Nanobody variants against ribosomal protein L7AE

The target is the large-subunit ribosomal protein L7AE from Oenococcus.

Target sequence: MAKRAGFLVSGQTVVERAIRKQKISMVIIANDASENTKKDFEDLIRERITIVNQFSSTEISQAIGQTRKILGISDPGITKQIKELLKEVTL

Starting nanobody, numbered sequentially rather than by an antibody scheme: QVQLQESGGGLVQPGGSLRLSCAASGFNGLPLRESWVRQAPGEGREWVSVINVLGGRRYYVDSVKGRFTIARDNVKNTLYLLMDSLKSDDTAVYYCAKLALSASGKFKYYWGQGTQVTVSS

Predicted starting complex, target first:
């Protein structure tokens, strides 16, 4: 049974379309994605959106249950929570 | 079903070294923060070390600074704790813990089963 996430989209084409519609607040690109793919997203985003590339395609694929190298976070609240976790000195 | 499994524990003499590993199976989230937590018999949990995956920032409790190193292998998706200059006070069960963003959009903590580290003459 597929779960409706409401907060992310996946796959290069879908994420690119969502970026052009200004529906994406963070992009996750697999660290093992091709250099052409990375450049295409950098050119499209032009620093307007945070790009995260710390995850492997294996981690991304396992997280969503399908083979993917690209995720887009569409929920600004989730993006804010991720960014706040990154700022904290842990504990 | 998500499982975190620690390995690399054992019996070691004071001054010795161990490398703990944490492997994940069935993991269906993006790990944002990864931790080693220890618990000695009859004591509470102590956060030993933490790494923020996206920022790479690391934290160590004062008692292990300079002796322990947390490391993450992004290719193997494995978390390590390199422990040097071990002391009897380091004797504990060591757990890995991961805070992850799940596919359902929730932030969840996952815990491993633990591995025993015993530092004794």
């Amino acid at each position: 049974m597929a779960k409706r996430a409401g907060f992310l989209v996946s796959g290069q084409t879908v994420v690119e379309r969502a970026i052009r519609k200004q529906k994406i607040s963070m992009v996750i690109i697999a660290n093992d994605a091709s250099e052409n793919t990375k450049k295409d997203f950098e050119d499209l985003i032009r620093e307007r959106i945070t790009i995260v590339n710390q995850f492997s395609s294996t981690e991304i694929s396992q997280a969503i249950g399908q083979t993917r190298k690209i995720l887009g976070i569409s929920d600004p609240g989730i993006t804010k929570q991720i960014k706040e976790l990154l700022k904290e000195v842990t504990l | 079903q998500v499982q975190l499994q620690e390995s690399g524990g054992g019996l070691v003499q004071p001054g010795g070294s161990l490398r703990l590993s944490c492997a994940a199976s069935g993991f269906n989230g993006l790990p944002l923060r990864e931790s080693w937590v220890r618990q000695a018999p009859g004591e509470g949990r102590e956060w030993v070390s933490v790494i923020n995956v996206l920022g790479g920032r690391r934290y160590y409790v004062d008692s292990v600074k300079g002796r322990f190193t947390i490391a993450r292998d992004n290719v193997k998706n494995t978390l390590y704790l390199l422990m040097d200059s071990l002391k009897s006070d380091d004797t504990a069960v060591y757990y890995c813990a991961k805070l992850a963003l799940s596919a359902s959009g929730k932030f969840k903590y996952y815990w491993g089963q633990g591995t025993q580290v015993t530092v004794s003459s």

All structures here are computed, so every effect on binding is a prediction and not a measurement.

Problem: What does Y59I, in the binder's CDR2 loop, do to the starting design?

Solution: Y59I comes out ahead in the prediction and becomes the working design. Tyr59 rests against target Leu91, whereas Ile59 meets both Val89 and Leu91. A branched aliphatic side chain may fit these nonpolar neighbors well enough to offset the hydrogen bonds that binder Asn52 and Arg57 lose to the target backbone at Glu88 and Lys87, respectively.

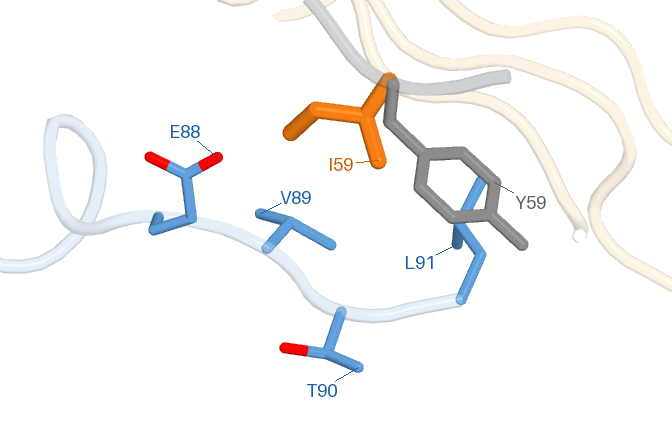
Y59I is shown with the old side chain in gray, the new one in orange, and target Glu88, Val89, Thr90 and Leu91 in blue. In every panel, a dashed line is a polar contact in that particular model; a bond that most other predictions lack is treated as absent in the text.

Problem: How do V53F and R57Y fare together in CDR2?

Solution: The pair comes out behind in the prediction and is dropped. Val53 contacts target Phe55, and the larger Phe53 adds Val52, Ile82, Leu86 and a backbone hydrogen bond to Gln54. However, Tyr57 gives up the salt bridge that Arg57 now makes with target Glu88, and binder Val50, Leu54 and Leu101 lose nonpolar contacts. These losses may outweigh the gains, though neither substitution can be blamed alone.

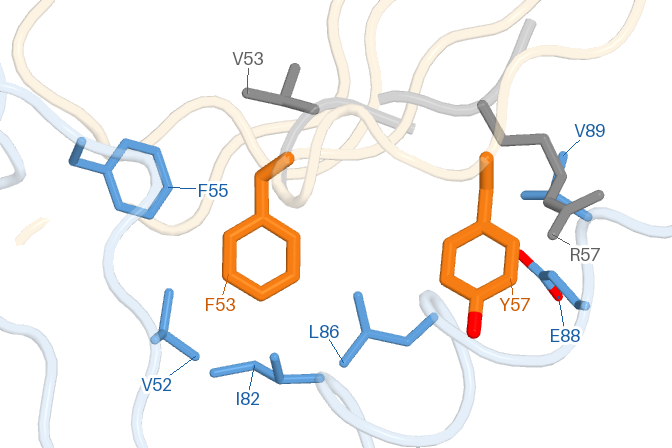
V53F and R57Y appear with target Val52, Phe55, Ile82, Leu86, Glu88 and Val89.

Problem: What follows from S102A in CDR3?

Solution: S102A comes out level in the prediction, so Ser102 stays. Serine and alanine both only graze target Phe7, which suggests that the hydroxyl contributes little to the interface.

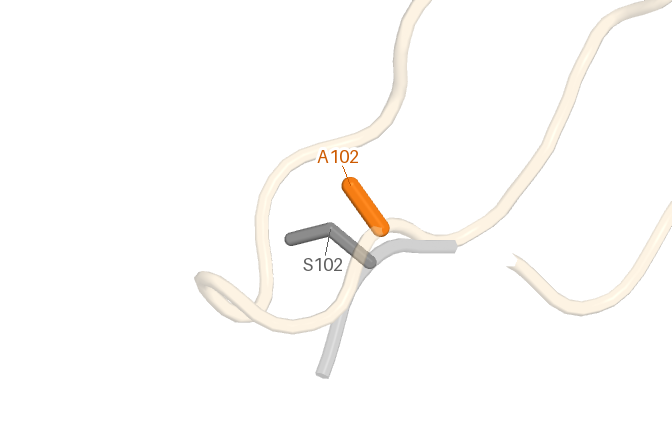
S102A is shown with no target residue near enough to draw.

Problem: Where does F107Q, also in CDR3, leave the design?

Solution: The prediction puts F107Q far behind, and Phe107 is kept. Its ring lies against Ile78, Gln81, Ile82 and Leu85, a largely nonpolar face of a target helix. Polar glutamine is probably a poor cover for that face, but the variant cannot be placed reliably on the target, so its contacts are unknown.

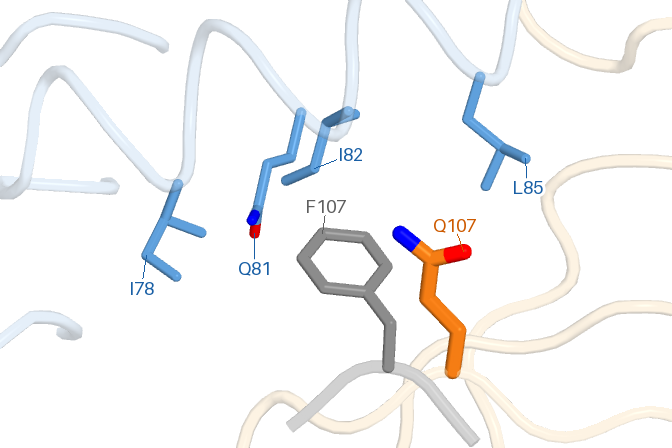
F107Q is drawn with target Ile78, Gln81, Ile82 and Leu85.

Problem: How does R57H in CDR2 compare with the working design?

Solution: The two come out about even in the prediction, and Arg57 remains. His57 loses the salt bridge to target Glu88 and only brushes Leu86, while binder Leu30 gains contact with target Ile60. The salt bridge from this position appears dispensable.

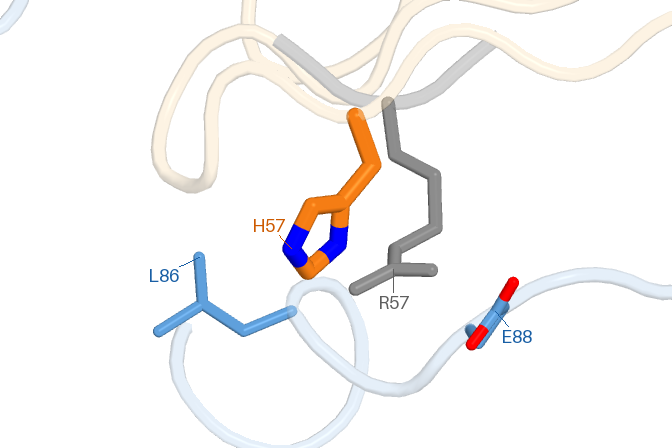
R57H appears beside target Leu86 and Glu88.

Problem: What happens when G55I and G56N replace neighboring glycines in CDR2?

Solution: This variant comes out ahead in the prediction, and both substitutions join the working design. Gly55 makes a backbone hydrogen bond to target Gln54, whereas Ile55 leans on Leu86. Binder residue 56 stays at the fringe of Gln54.

Elsewhere, binder Arg33 gains close contact and a salt bridge with target Glu88, and binder Asn52 regains its bond to that residue's backbone. Hydrogen bonds from binder Arg33 to target Leu85 and from binder Leu54 to target Gln54 are lost. The benefit may come from the loops settling differently, and neither substitution can take sole credit.

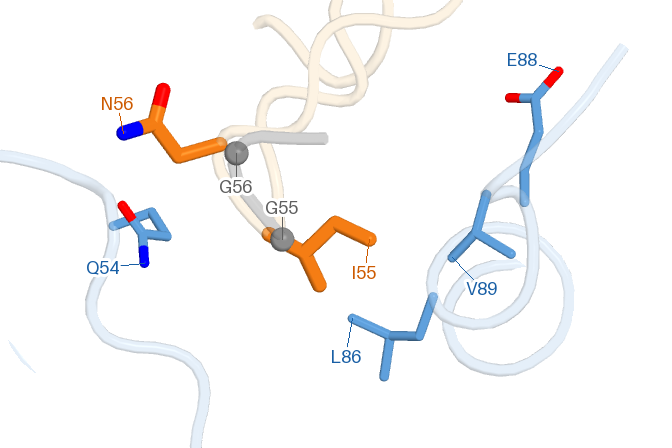
G55I and G56N are shown with target Gln54, Leu86, Glu88 and Val89.

Problem: What is the effect of combining L101I and A103Y in CDR3?

Solution: Together they fall far behind in the prediction, and neither is kept. Leu101 sits against target Ile78, but Ile101 only skims Ile78 and Phe7. Ala103 lightly touches target Ala63, while Tyr103 lies loosely along Ala5 through Leu8. Branching nearer the backbone at 101, a bulky ring at 103, or both may spoil the fit.

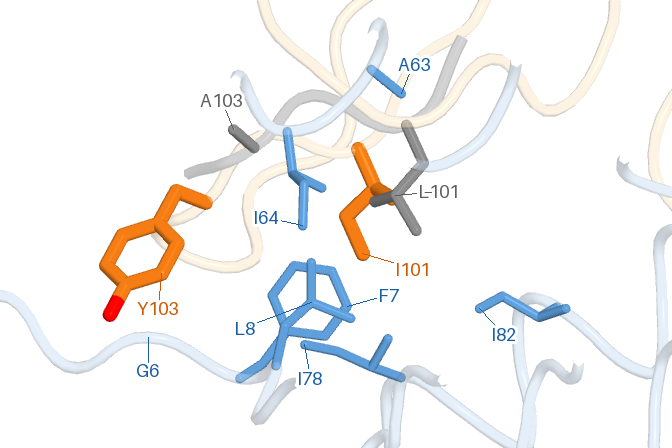
L101I and A103Y appear among target Gly6, Phe7, Leu8, Ala63, Ile64, Ile78 and Ile82.

Problem: How does the design respond to I55N in CDR2?

Solution: I55N finishes level in the prediction, leaving Ile55 in place. Either side chain contacts target Leu86, and a hydrogen bond to the target's Glu88 backbone passes from binder Asn52 to Arg57. Position 55 does not seem to require a hydrophobic residue.

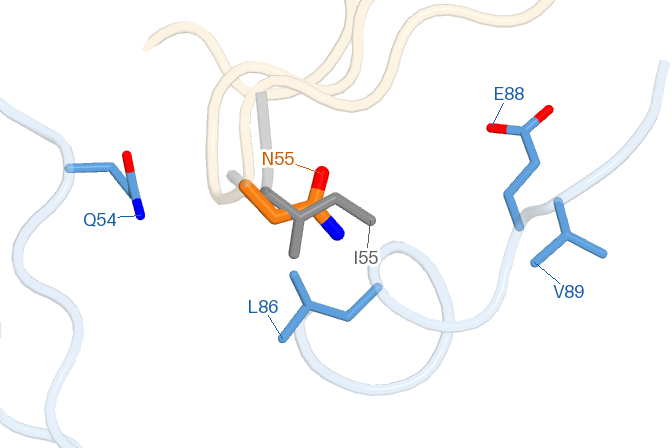
I55N is drawn with target Gln54, Leu86, Glu88 and Val89.

Problem: What do G29V in CDR1 and N52V in CDR2 do together?

Solution: They come out far behind in the prediction and are set aside. Binder residue 29 makes only glancing contact with target Ala63 either way. Val52 reaches target Leu86 but lacks the amide with which Asn52 bonds to the backbone of Leu85 and Glu88. That loss is a plausible cause, despite new bonds from binder Arg33 to the target backbone, but replacing a flexible glycine could also matter.

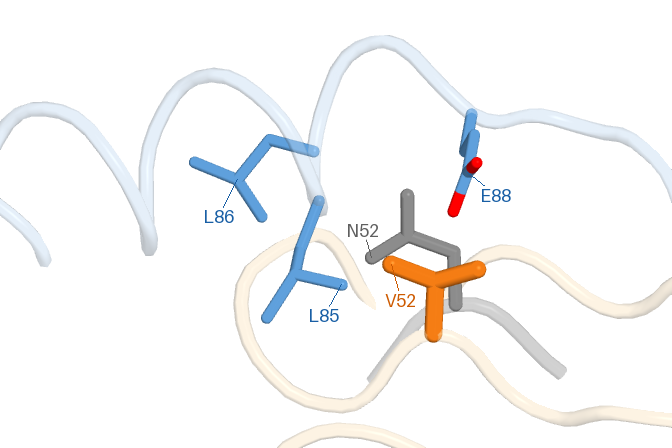
N52V is shown with target Leu85, Leu86 and Glu88.

Problem: Where does P31I in CDR1 place?

Solution: P31I moves ahead in the prediction and is carried forward. Ile31 has less contact with target Phe55 than Pro31 does, but binder Leu32 now meets that ring, while binder Leu99 loses target Leu85. Removing proline's backbone constraint may let the loop adjust, though the contacts alone do not explain the gain.

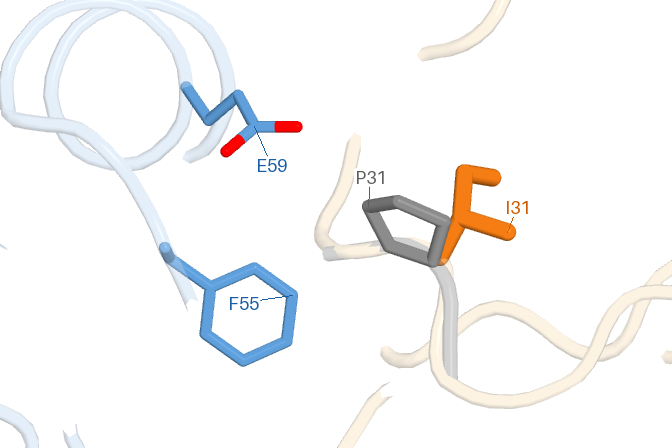
P31I appears with target Phe55 and Glu59.

Problem: What comes of N28R in CDR1?

Solution: The prediction has N28R roughly level, so Asn28 stays. Asparagine brushes target Gln62 and Ala63, and arginine finds no lasting partner. This peripheral position seems to have little at stake.

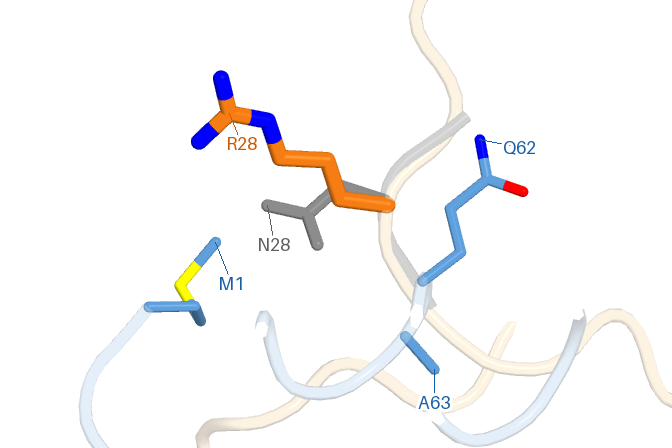
N28R is drawn with target Met1, Gln62 and Ala63.

Problem: How does L30R, in the same loop, turn out?

Solution: L30R lands far behind in the prediction and is discarded. Leu30 nestles against target Phe55, Ile60 and Ala63, of which Arg30 keeps only Ala63. Binder Val53 and Leu101 also lose their respective contacts with target Phe55 and Ile78. A long, charged side chain probably suits this nonpolar patch poorly and disturbs the wider fit.

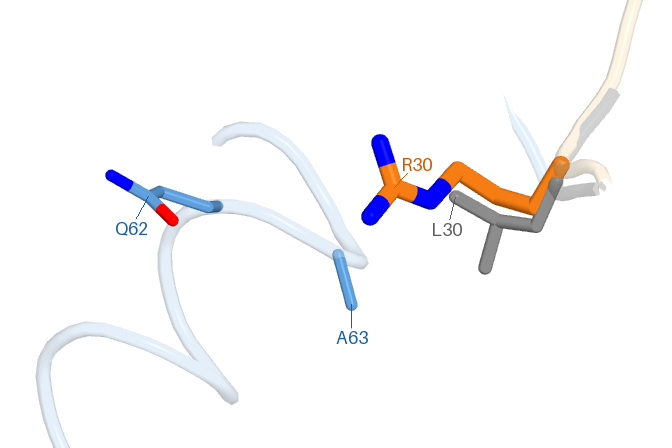
L30R is shown near target Gln62 and Ala63, with the old binder superimposed on the new pose.

Problem: What does R57K change in CDR2?

Solution: R57K comes out even in the prediction and is not adopted. In the working design, Arg57 lies against target Val89 and bonds to its backbone, while Lys57 hardly reaches it. As with histidine, giving up arginine's contacts appears to cost little.

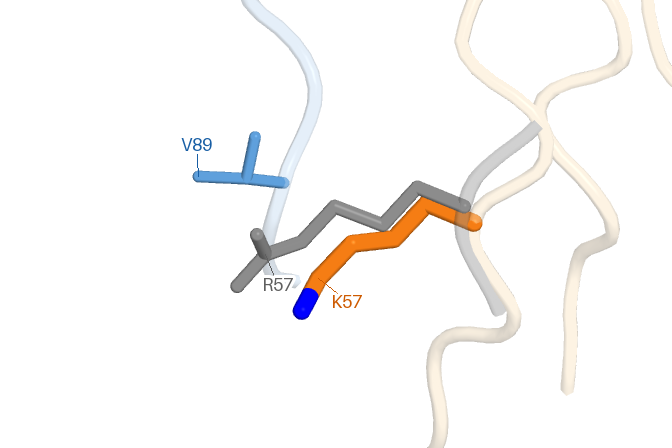
R57K appears beside target Val89.

Problem: How does L101D in CDR3 fare?

Solution: It comes out behind in the prediction, so Leu101 remains. Aspartate trades leucine's contact with target Ile78 for faint ones with Arg4 and Ala63. Binder Phe107 loses its snug fit against target Gln81 and Ile82, although it gains a backbone hydrogen bond to Gln81. A charge here likely unsettles the nonpolar cluster between CDR3 and the helix.

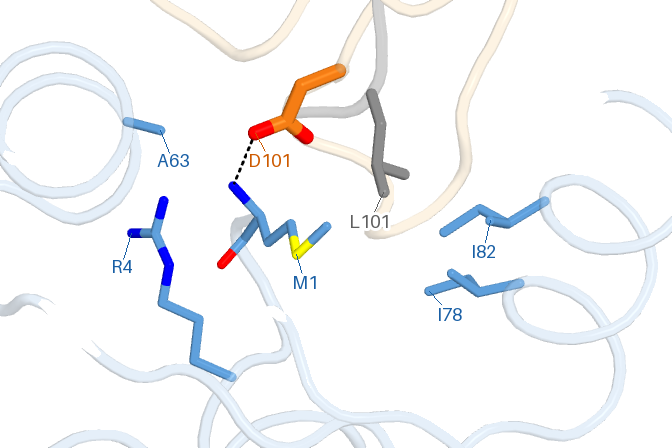
L101D is drawn with target Met1, Arg4, Ala63, Ile78 and Ile82.

Problem: What results from R33E in CDR1?

Solution: In the prediction R33E comes out far behind, and Arg33 is retained. Arginine forms a salt bridge with target Glu88, whereas Glu33 merely grazes Leu85. Binder Asn52 also loses its bond to the Glu88 backbone, and binder Leu32 and Val53 lose target Phe55. Repulsion between the glutamates is a likely contributor.

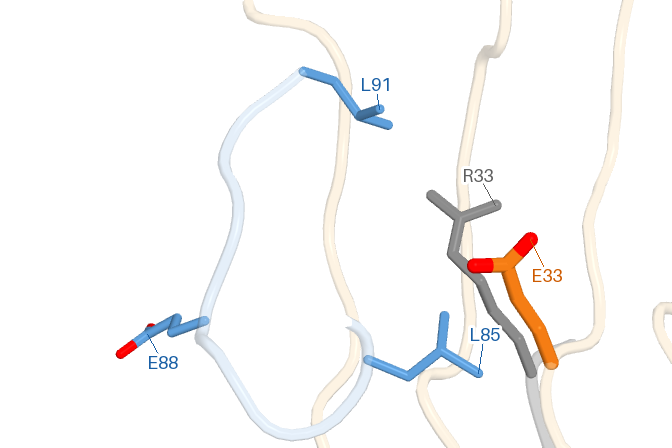
R33E is shown with target Leu85, Glu88 and Leu91.

Problem: How does A103L in CDR3 compare with the working design?

Solution: A103L comes out ahead in the prediction and is kept. Ala103 by now contacts target Ile64, and leucine holds that contact while extending to Ala5. New hydrogen bonds link the backbones of binder Gly29 and target Ala63, and join binder Asn74 to target Glu59, although binder Leu32 loses target Phe55. The longer aliphatic side chain plausibly fills nonpolar space that alanine leaves open.

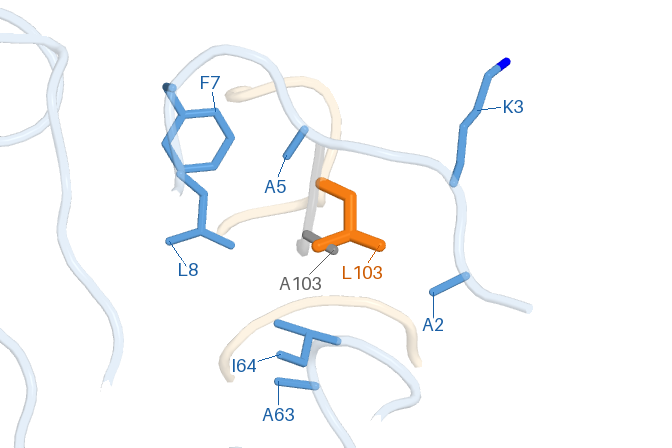
A103L appears among target Ala2, Lys3, Ala5, Phe7, Leu8, Ala63 and Ile64.

The best design of the series carries P31I, G55I, G56N, Y59I and A103L. It comes out far ahead of the start in the prediction, and its interface is modeled with confidence.

Final sequence: QVQLQESGGGLVQPGGSLRLSCAASGFNGLILRESWVRQAPGEGREWVSVINVLINRRIYVDSVKGRFTIARDNVKNTLYLLMDSLKSDDTAVYYCAKLALSLSGKFKYYWGQGTQVTVSS

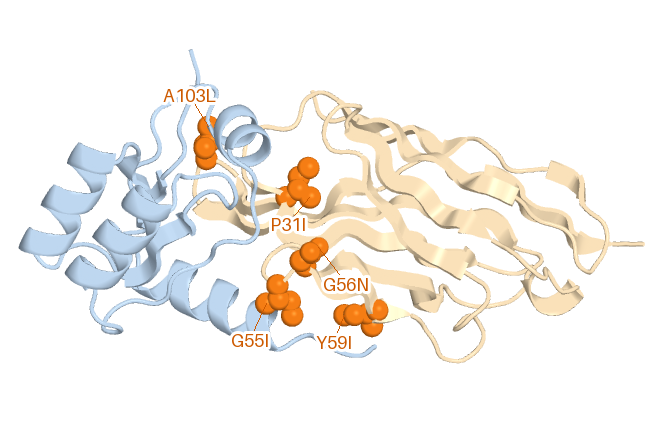
The whole final complex shows the target in pale blue, the binder in pale orange, and side chains that differ from the start as orange spheres.

Against this target, the predictions favor a broad nonpolar surface supported by well-placed polar groups. Binder Leu30, Val53 and Leu54 gather around target Phe55, while binder Leu32, Leu99, Leu101 and Phe107 cover the target helix from Ile78 to Leu85. Aliphatic side chains are also favored at binder position 59, where isoleucine lies along target Glu88 through Leu91, and at 103, where leucine spans target Ala5 and Ile64. The favored polar groups are the positive charge of binder Arg33, facing target Glu88, and probably the amide of binder Asn52, facing the nearby backbone.

The predictions also prefer isoleucine to proline at binder position 31, and Ile55 with Asn56 to a pair of glycines, although asparagine serves about as well at 55. Positions 28, 57 and 102 tolerate the single substitutions tried. They argue against arginine at 30, glutamate at 33, aspartate at 101 and glutamine at 107, and against the pairs V53F with R57Y, L101I with A103Y, and G29V with N52V. Above all, predicted binding benefits from keeping positions 30, 101 and 107 nonpolar and position 33 positively charged.